# Side-chain substitutions in a minibinder against a Sphingomonas sugar-transport protein

A phenylalanine on a target loop was the most distinctive residue of the site, which also included arginines, a lysine and aliphatic side chains on nearby strands and loops. The target was the substrate-binding protein of a Sphingomonas ABC-type sugar transport system, or possibly one domain of it. All structures and binding effects described here were computed, not measured.

Target sequence: MSRLSMRRTLIAMAATAALPALAAAAPGGETIYVHQYFSDDSYTEQVGRELDRCTQQGVQAGTLFGTWTPYVIDTPTAICRDGNKYPLE

Starting 89-residue minibinder: QQQRQRRRLPRPLRRRIRRAIRRRLRRRGLGRQYRATRRLVRAGRVSQLTTPDQQLMYIFVMLDENPEVDESEFFQDDDEILQMLEFLQ

This is the structural model for those sequences.
Amino acid sequence: MSRLSMRRTLIAMAATAALPALAAAAPGGETIYVHQYFSDDSYTEQVGRELDRCTQQGVQAGTLFGTWTPYVIDTPTAICRDGNKYPLE
Amino acid sequence: QQQRQRRRLPRPLRRRIRRAIRRRLRRRGLGRQYRATRRLVRAGRVSQLTTPDQQLMYIFVMLDENPEVDESEFFQDDDEILQMLEFLQ
């Protein structure tokens, strides 16, 4: 699990999930992932890395460091809502 | 003009980025490529910088030669910079 510091951000997007225990709701929004790209299907040599960006229009692609490949592991890191990042719960 | 909402990179993070880039340049023997990239940047021909190593060198050249440059031109936030550092390790 990646630890992310929350910072003030102006970008907004809202989503709501209804729930639970008497209307307790899960945090709404879109999930932010880190994408690791590997050289082959053994998933041993990382050749690319990318973090999704959180914007007011939702999740968008971030800067790719390295090379895209079809051998990807996606790891959730945060929730994007209204352009702000929130911790996973 | 100043941007009150903009986030300048903390000085320790900028030093960490420079060290990581220099370490990679040294490990890969890329001093000539660094200088070639710097020449293209000074000539305004950055569209020719397409490989991951060239993109990292472009960022390093810009940070090194232009202390007034706004880091938001390369990164959305500190989390994206941390992903670059993770990839460089």

In the starting model, binder Leu56, Phe75, Met84 and Phe87 gathered around that phenylalanine, Phe65, while acidic binder residues paired with target Arg53 and Lys85. Each variant was made from, and compared with, the best design so far, called the incumbent.

## 1. Binder positions 53 and 84

Glutamate in place of Asp53, with phenylalanine in place of Met84, was a large improvement in predicted binding. On helix 3, Asp53 had made no steady contact, whereas the longer glutamate hydrogen-bonded to target Thr67. On helix 4, Phe84 packed against target Phe65 as methionine had, plausibly with a better fit between aromatic rings. Binder Gln76 also traded a hydrogen bond to the target's Cys54 backbone for one to its Arg53. Neither substitution could be credited separately, and both were carried forward.

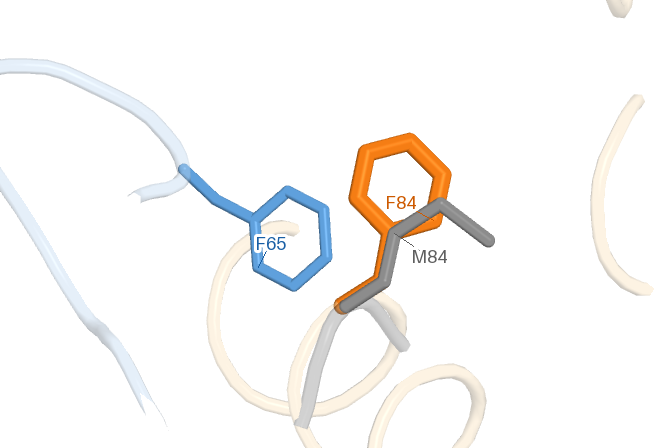
Phenylalanine in place of Met84 near target Phe65, with the old side chain gray, the new one orange and the target blue. Dashes in these pictures mark polar contacts in a single prediction; the discussion ignores those that don't recur across predictions.

## 2. Binder position 87

With arginine in place of Phe87, the complex was predicted to be far looser than the incumbent's. The helix 4 phenylalanine had lain across target residues Gln46 to Arg49, Phe65 and Gly66, and the variant could not be placed reliably. A flexible cation probably suited neither this flat patch nor the neighbouring Arg49.

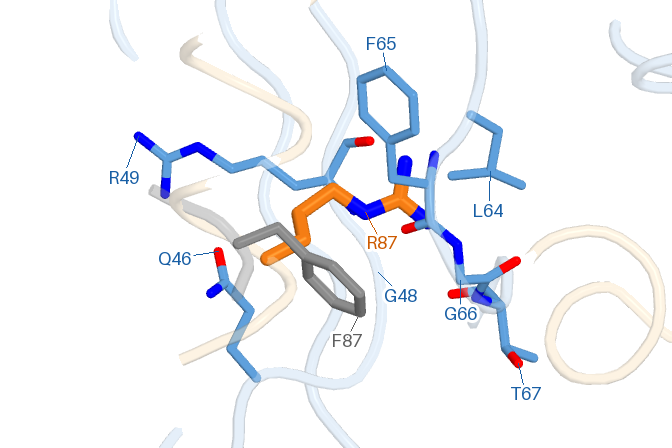
Arginine in place of Phe87, overlaid on the earlier pose near target Gly48, Arg49 and Phe65.

## 3. Binder positions 76 and 84

On this prediction, asparagine in place of Gln76 and methionine in place of Phe84 would make binding much weaker. Gln76, in a loop, had packed against and hydrogen-bonded to target Arg53, while Phe84 had met target Phe65. The variant's binding mode was uncertain. The shorter amide, the loss of the ring, or both may have been responsible.

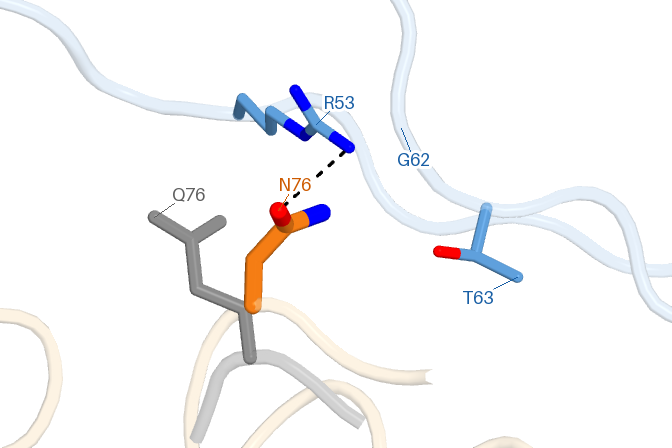
Asparagine in place of Gln76, with target Arg53, Gly62 and Thr63.

## 4. Binder positions 74 and 86

Leucine in place of Phe74, with proline in place of Glu86, appeared highly detrimental to predicted binding. Loop residue Phe74 had hydrogen-bonded through its backbone to target Thr63, and Glu86 had rested on target Arg49. No dependable arrangement emerged. Proline could have distorted helix 4 just before Phe87, although its effect was not separated from the leucine's.

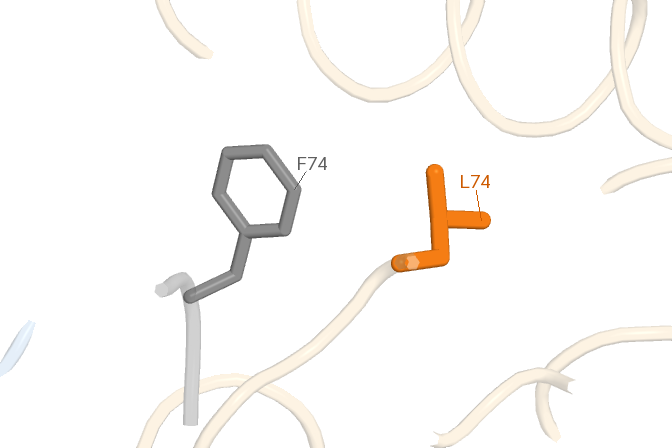
Leucine in place of Phe74, overlaid on the earlier pose, with no target residue close enough to draw.

## 5. Binder position 80

Valine in place of Glu80 made the binder far inferior to the incumbent in predicted binding. From helix 4, the glutamate had formed a salt bridge with target Arg53 and a hydrogen bond to the target's Thr63 backbone. Valine can make neither interaction, which probably explained why the variant found no well-defined position.

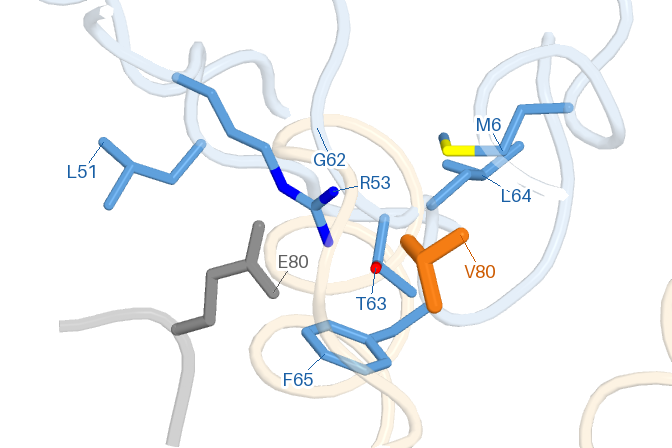
Valine in place of Glu80, overlaid on the earlier pose near target Arg53, Thr63 and Phe65.

## 6. Binder positions 52 and 87

Serine in place of Pro52, with aspartate in place of Phe87, severely hurt computed binding and left the pose unresolved. Pro52, on helix 3, had only grazed target Gly66 and Thr67. Losing the broad contact of Phe87 was the likelier cause, since a small carboxylate could hardly replace the ring, even with target Arg49 nearby.

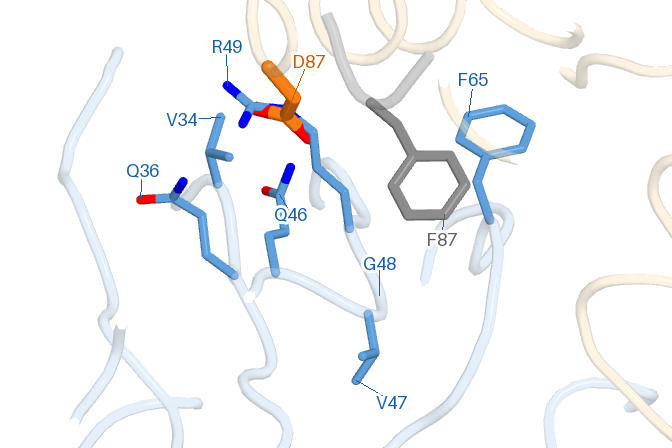
Aspartate in place of Phe87, overlaid on the earlier pose near target Val47, Arg49 and Phe65.

## 7. Binder positions 76 and 86

Leucine in place of Gln76, with aspartate in place of Glu86, was a large step backward in predicted binding. The original residues had packed against target Arg53 and Arg49, respectively, and the variant had no trustworthy placement. Leucine lacked the hydrogen-bonding amide and aspartate had less reach than glutamate, so either could have contributed.

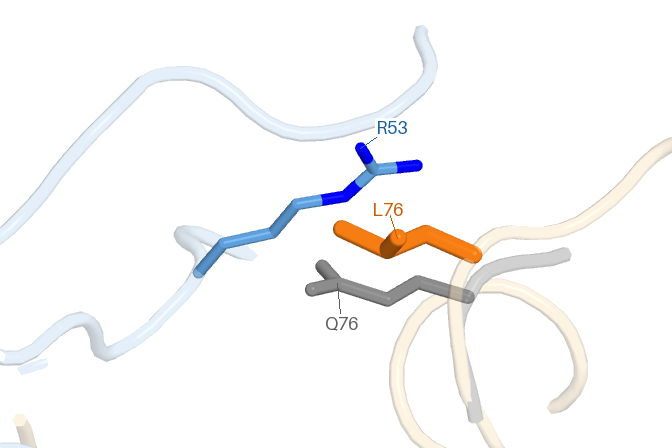
Leucine in place of Gln76, overlaid on the earlier pose beside target Arg53.

## 8. Binder position 76

The complex bearing aspartate in place of Gln76 was expected to be much looser than the incumbent's. An acid might have complemented target Arg53, yet the glutamine's packing and hydrogen bond gave way to an uncertain pose. Together with the asparagine and leucine variants, this suggested a need for both length and a polar tip.

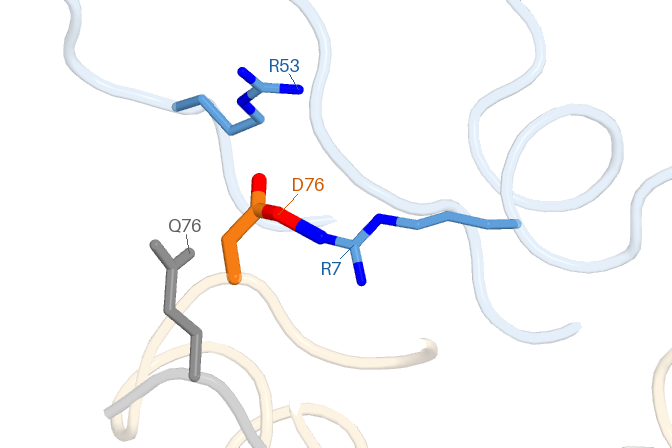
Aspartate in place of Gln76, with target Arg7 and Arg53.

## 9. Binder position 87

According to the prediction, leucine in place of Phe87 would greatly weaken binding. The side chain remained hydrophobic, but the variant had no convincing binding mode. The patch spanning target Gln46 to Arg49, Phe65 and Gly66 apparently called for the breadth and flatness of a ring.

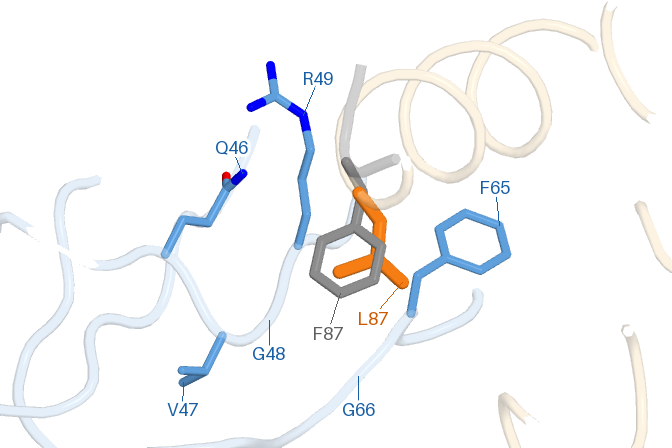
Leucine in place of Phe87, overlaid on the earlier pose near target Gln46 to Arg49, Phe65 and Gly66.

## 10. Binder positions 1 and 77

Tyrosine in place of Gln1, with tryptophan in place of Asp77, appeared very damaging to modelled binding, and the pose became unreliable. In the incumbent, these loop residues had only brushed target Gln56 and Lys85, respectively. Such marginal contacts did not explain the loss, although removing an acid near Lys85 may have contributed.

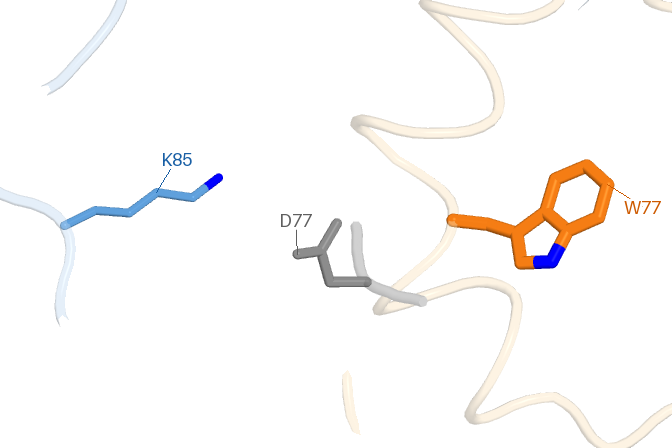
Tryptophan in place of Asp77, overlaid on the earlier pose beside target Lys85.

## 11. Binder position 86

Tyrosine in place of Glu86 left the binder inferior to the incumbent in predicted binding. Both side chains packed against target Arg49, so the contacts offered no clear explanation. The glutamate's negative charge may have been useful beside the arginine even without a salt bridge.

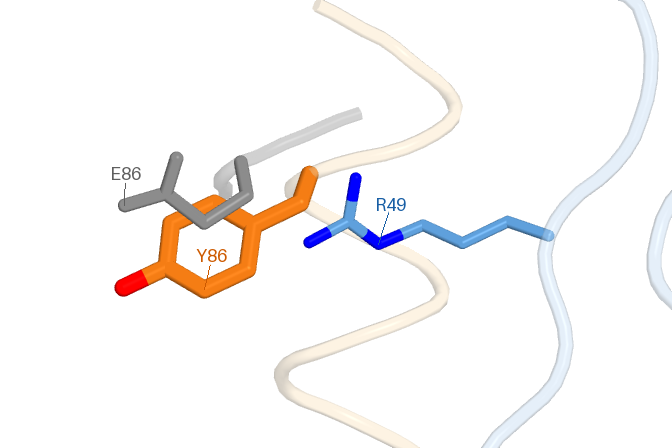
Tyrosine in place of Glu86, beside target Arg49.

## 12. Binder positions 56 and 60

Phenylalanine in place of Leu56, with leucine in place of Phe60, greatly helped predicted binding. Both lay on helix 3. In the incumbent, Leu56 had only skimmed target Gly66, whereas Phe56 packed against Phe65 and Gly66. Position 60 made no steady contact before or after.

Binder Pro52, Glu53 and Glu80 gained packing on target Leu64, Thr67 and Phe65, respectively, while hydrogen bonds from binder Phe74 to target Thr63 and from Gln76 to target Arg53 were lost. The added ring offered a plausible explanation but was not tested alone. Both substitutions were carried forward.

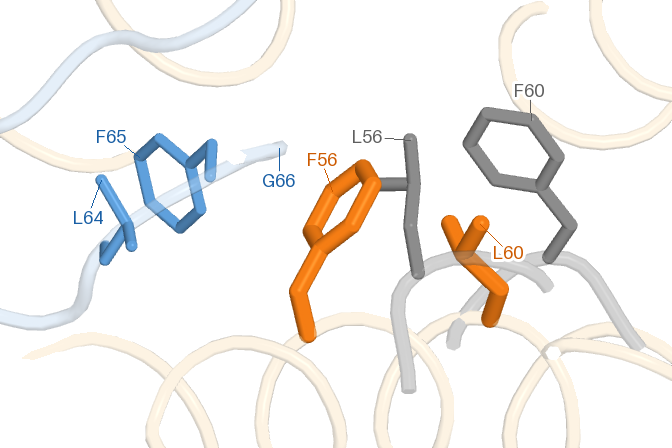
Phenylalanine in place of Leu56 and leucine in place of Phe60, with target Leu64, Phe65 and Gly66.

## 13. Binder positions 80 and 87

Methionine in place of Glu80, with leucine in place of Phe87, was a major setback for predicted binding and gave no reliable pose. Methionine might have preserved packing on target Phe65, but not the salt bridge to Arg53 or the hydrogen bond to Thr63. Leucine at 87 had already fared badly alone, so methionine's share was unknown.

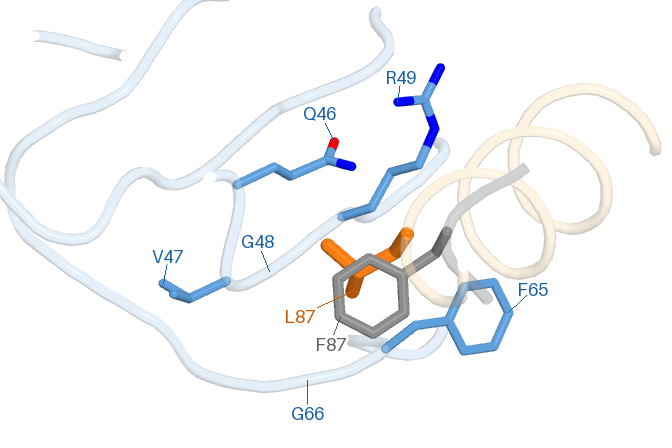
Leucine in place of Phe87, overlaid on the earlier pose near target Gly48, Arg49 and Phe65.

## 14. Binder positions 59 and 77

With glutamine in place of both Ile59 and Asp77, the modelled complex was much looser than the incumbent's. Position 59, on helix 3, remained at the margin of target Phe65. Asp77 had formed a salt bridge with target Lys85, whereas Gln77 hydrogen-bonded to the backbone of target Leu51 and Asp52 and packed against Leu51 and Arg53.

The binder shifted, losing the salt bridge from Glu80 to target Arg53 and the packing of Pro52 on target Leu64. New links from binder Arg28 to target Glu45, and from Gln76 to target Arg53 and Thr63, apparently did not compensate.

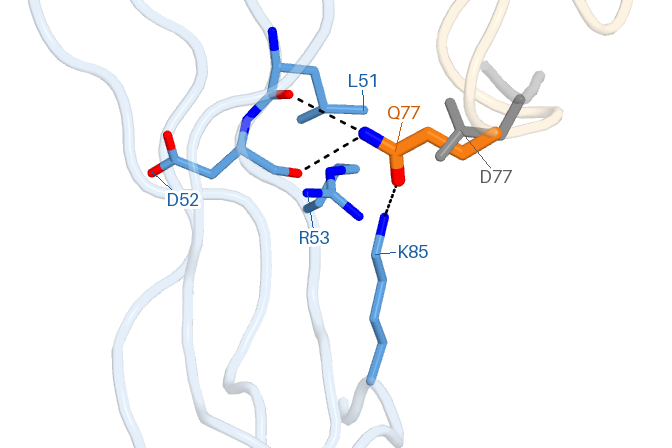
Glutamine in place of Asp77, with the old binder overlaid on the new pose near target Leu51, Asp52, Arg53 and Lys85.

## 15. Binder position 62

On this prediction, glutamine in place of Met62 would make binding stronger. Neither side chain at this helix 3 position made steady contact with the target, so the benefit was presumably indirect. Binder Pro52 gained packing on target Thr67, and the Phe74 backbone regained its hydrogen bond to target Thr63. The substitution was carried forward.

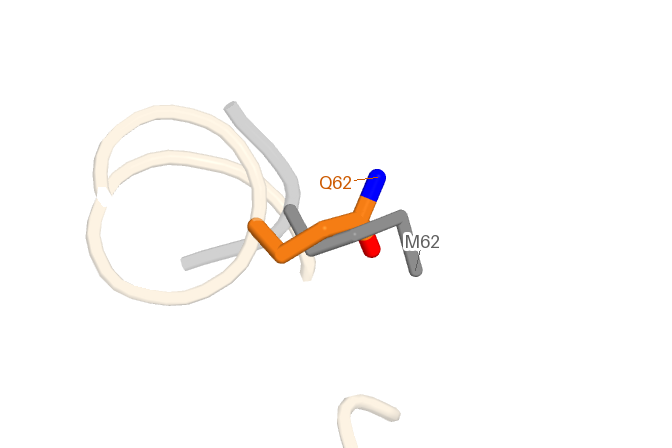
Glutamine in place of Met62, with no target residue close enough to draw.

## 16. Binder positions 83 and 87

Asparagine in place of Gln83, with arginine in place of Phe87, appeared strongly detrimental to computed binding. On helix 4, Gln83 had hydrogen-bonded to target Arg49 and packed against Arg49 and Leu51. The variant could not be positioned with confidence, as with arginine at 87 alone, so little could be inferred about the shorter amide.

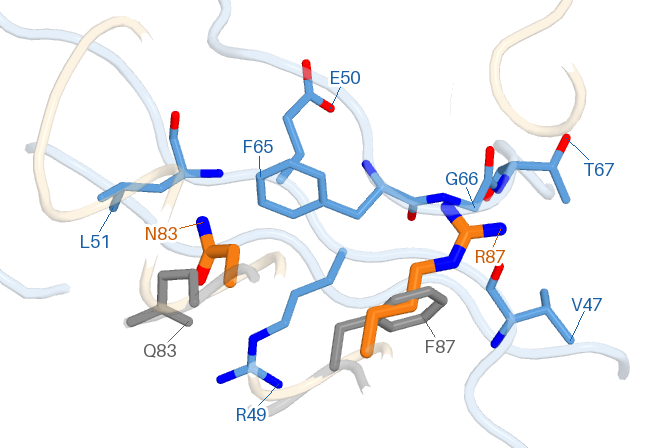
Arginine in place of Phe87 and asparagine in place of Gln83, overlaid on the earlier pose near target Arg49, Leu51 and Phe65.

## 17. Binder positions 59 and 74

Glutamine in place of Ile59, with tryptophan in place of Phe74, made the binder much poorer than the incumbent in predicted binding. Ile59 had scarcely reached target Thr63, whereas Gln59 hydrogen-bonded to the backbone of target Leu64 and Gly66. Trp74 kept the backbone hydrogen bonds to target Arg53 and Thr63, but binder Glu53 lost its packing on Thr67. These changes did not readily explain so large a decline. Either substitution might have disturbed the binder's own packing.

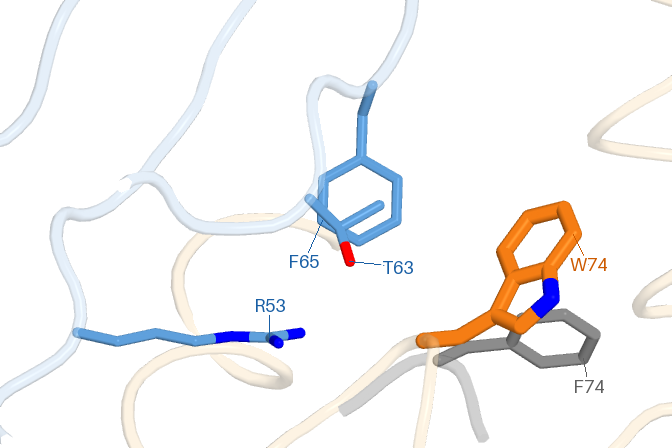
Tryptophan in place of Phe74, with target Arg53, Thr63 and Phe65.

## The final design and what the target favored

The best design was variant 15, which carried Glu53, Phe56, Leu60, Gln62 and Phe84. Its interface was modelled with confidence, and its predicted binding was far better than that of the starting design.

Final sequence: QQQRQRRRLPRPLRRRIRRAIRRRLRRRGLGRQYRATRRLVRAGRVSQLTTPEQQFMYILVQLDENPEVDESEFFQDDDEILQFLEFLQ

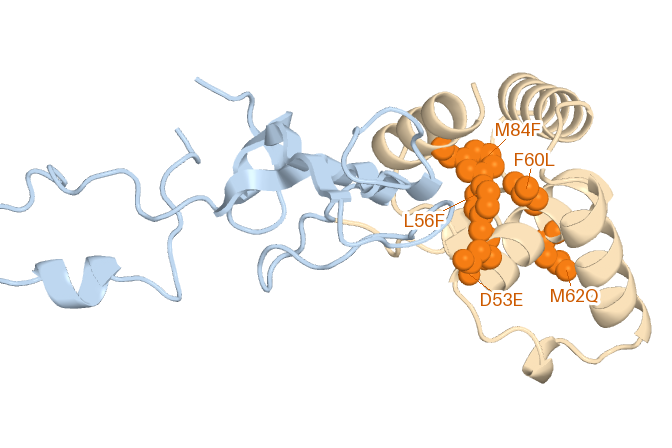
The final complex, with the target pale blue, the binder pale orange and side chains that differ from the start as orange spheres.

The predictions favored an aromatic cluster around target Phe65, formed by binder phenylalanines 56, 75, 84 and 87. The evidence was clearest at 87, whose ring also covered target Gln46 to Arg49. The rings at 56 and 84 arrived in paired substitutions, and 75 was never varied.

Around this cluster, the predictions favored polar side chains with sufficient reach: binder Glu80 and Gln76 at target Arg53, Gln83 and Glu86 at target Arg49, and Glu53 at target Thr67. Binder Asp77 and Asp79 paired with target Lys85, the Phe74 backbone bonded to target Arg53 and Thr63, and glutamine was preferred to methionine at 62, away from the interface.

The changes to avoid, on these predictions, were replacing the ring at 87 with an aliphatic or charged residue, shortening Gln76, and removing the acid at 80 or 86. Losing Asp77 and introducing glutamine at 59 were also suspect, although neither was tested alone. Extra hydrogen bonds did not by themselves mean tighter predicted binding.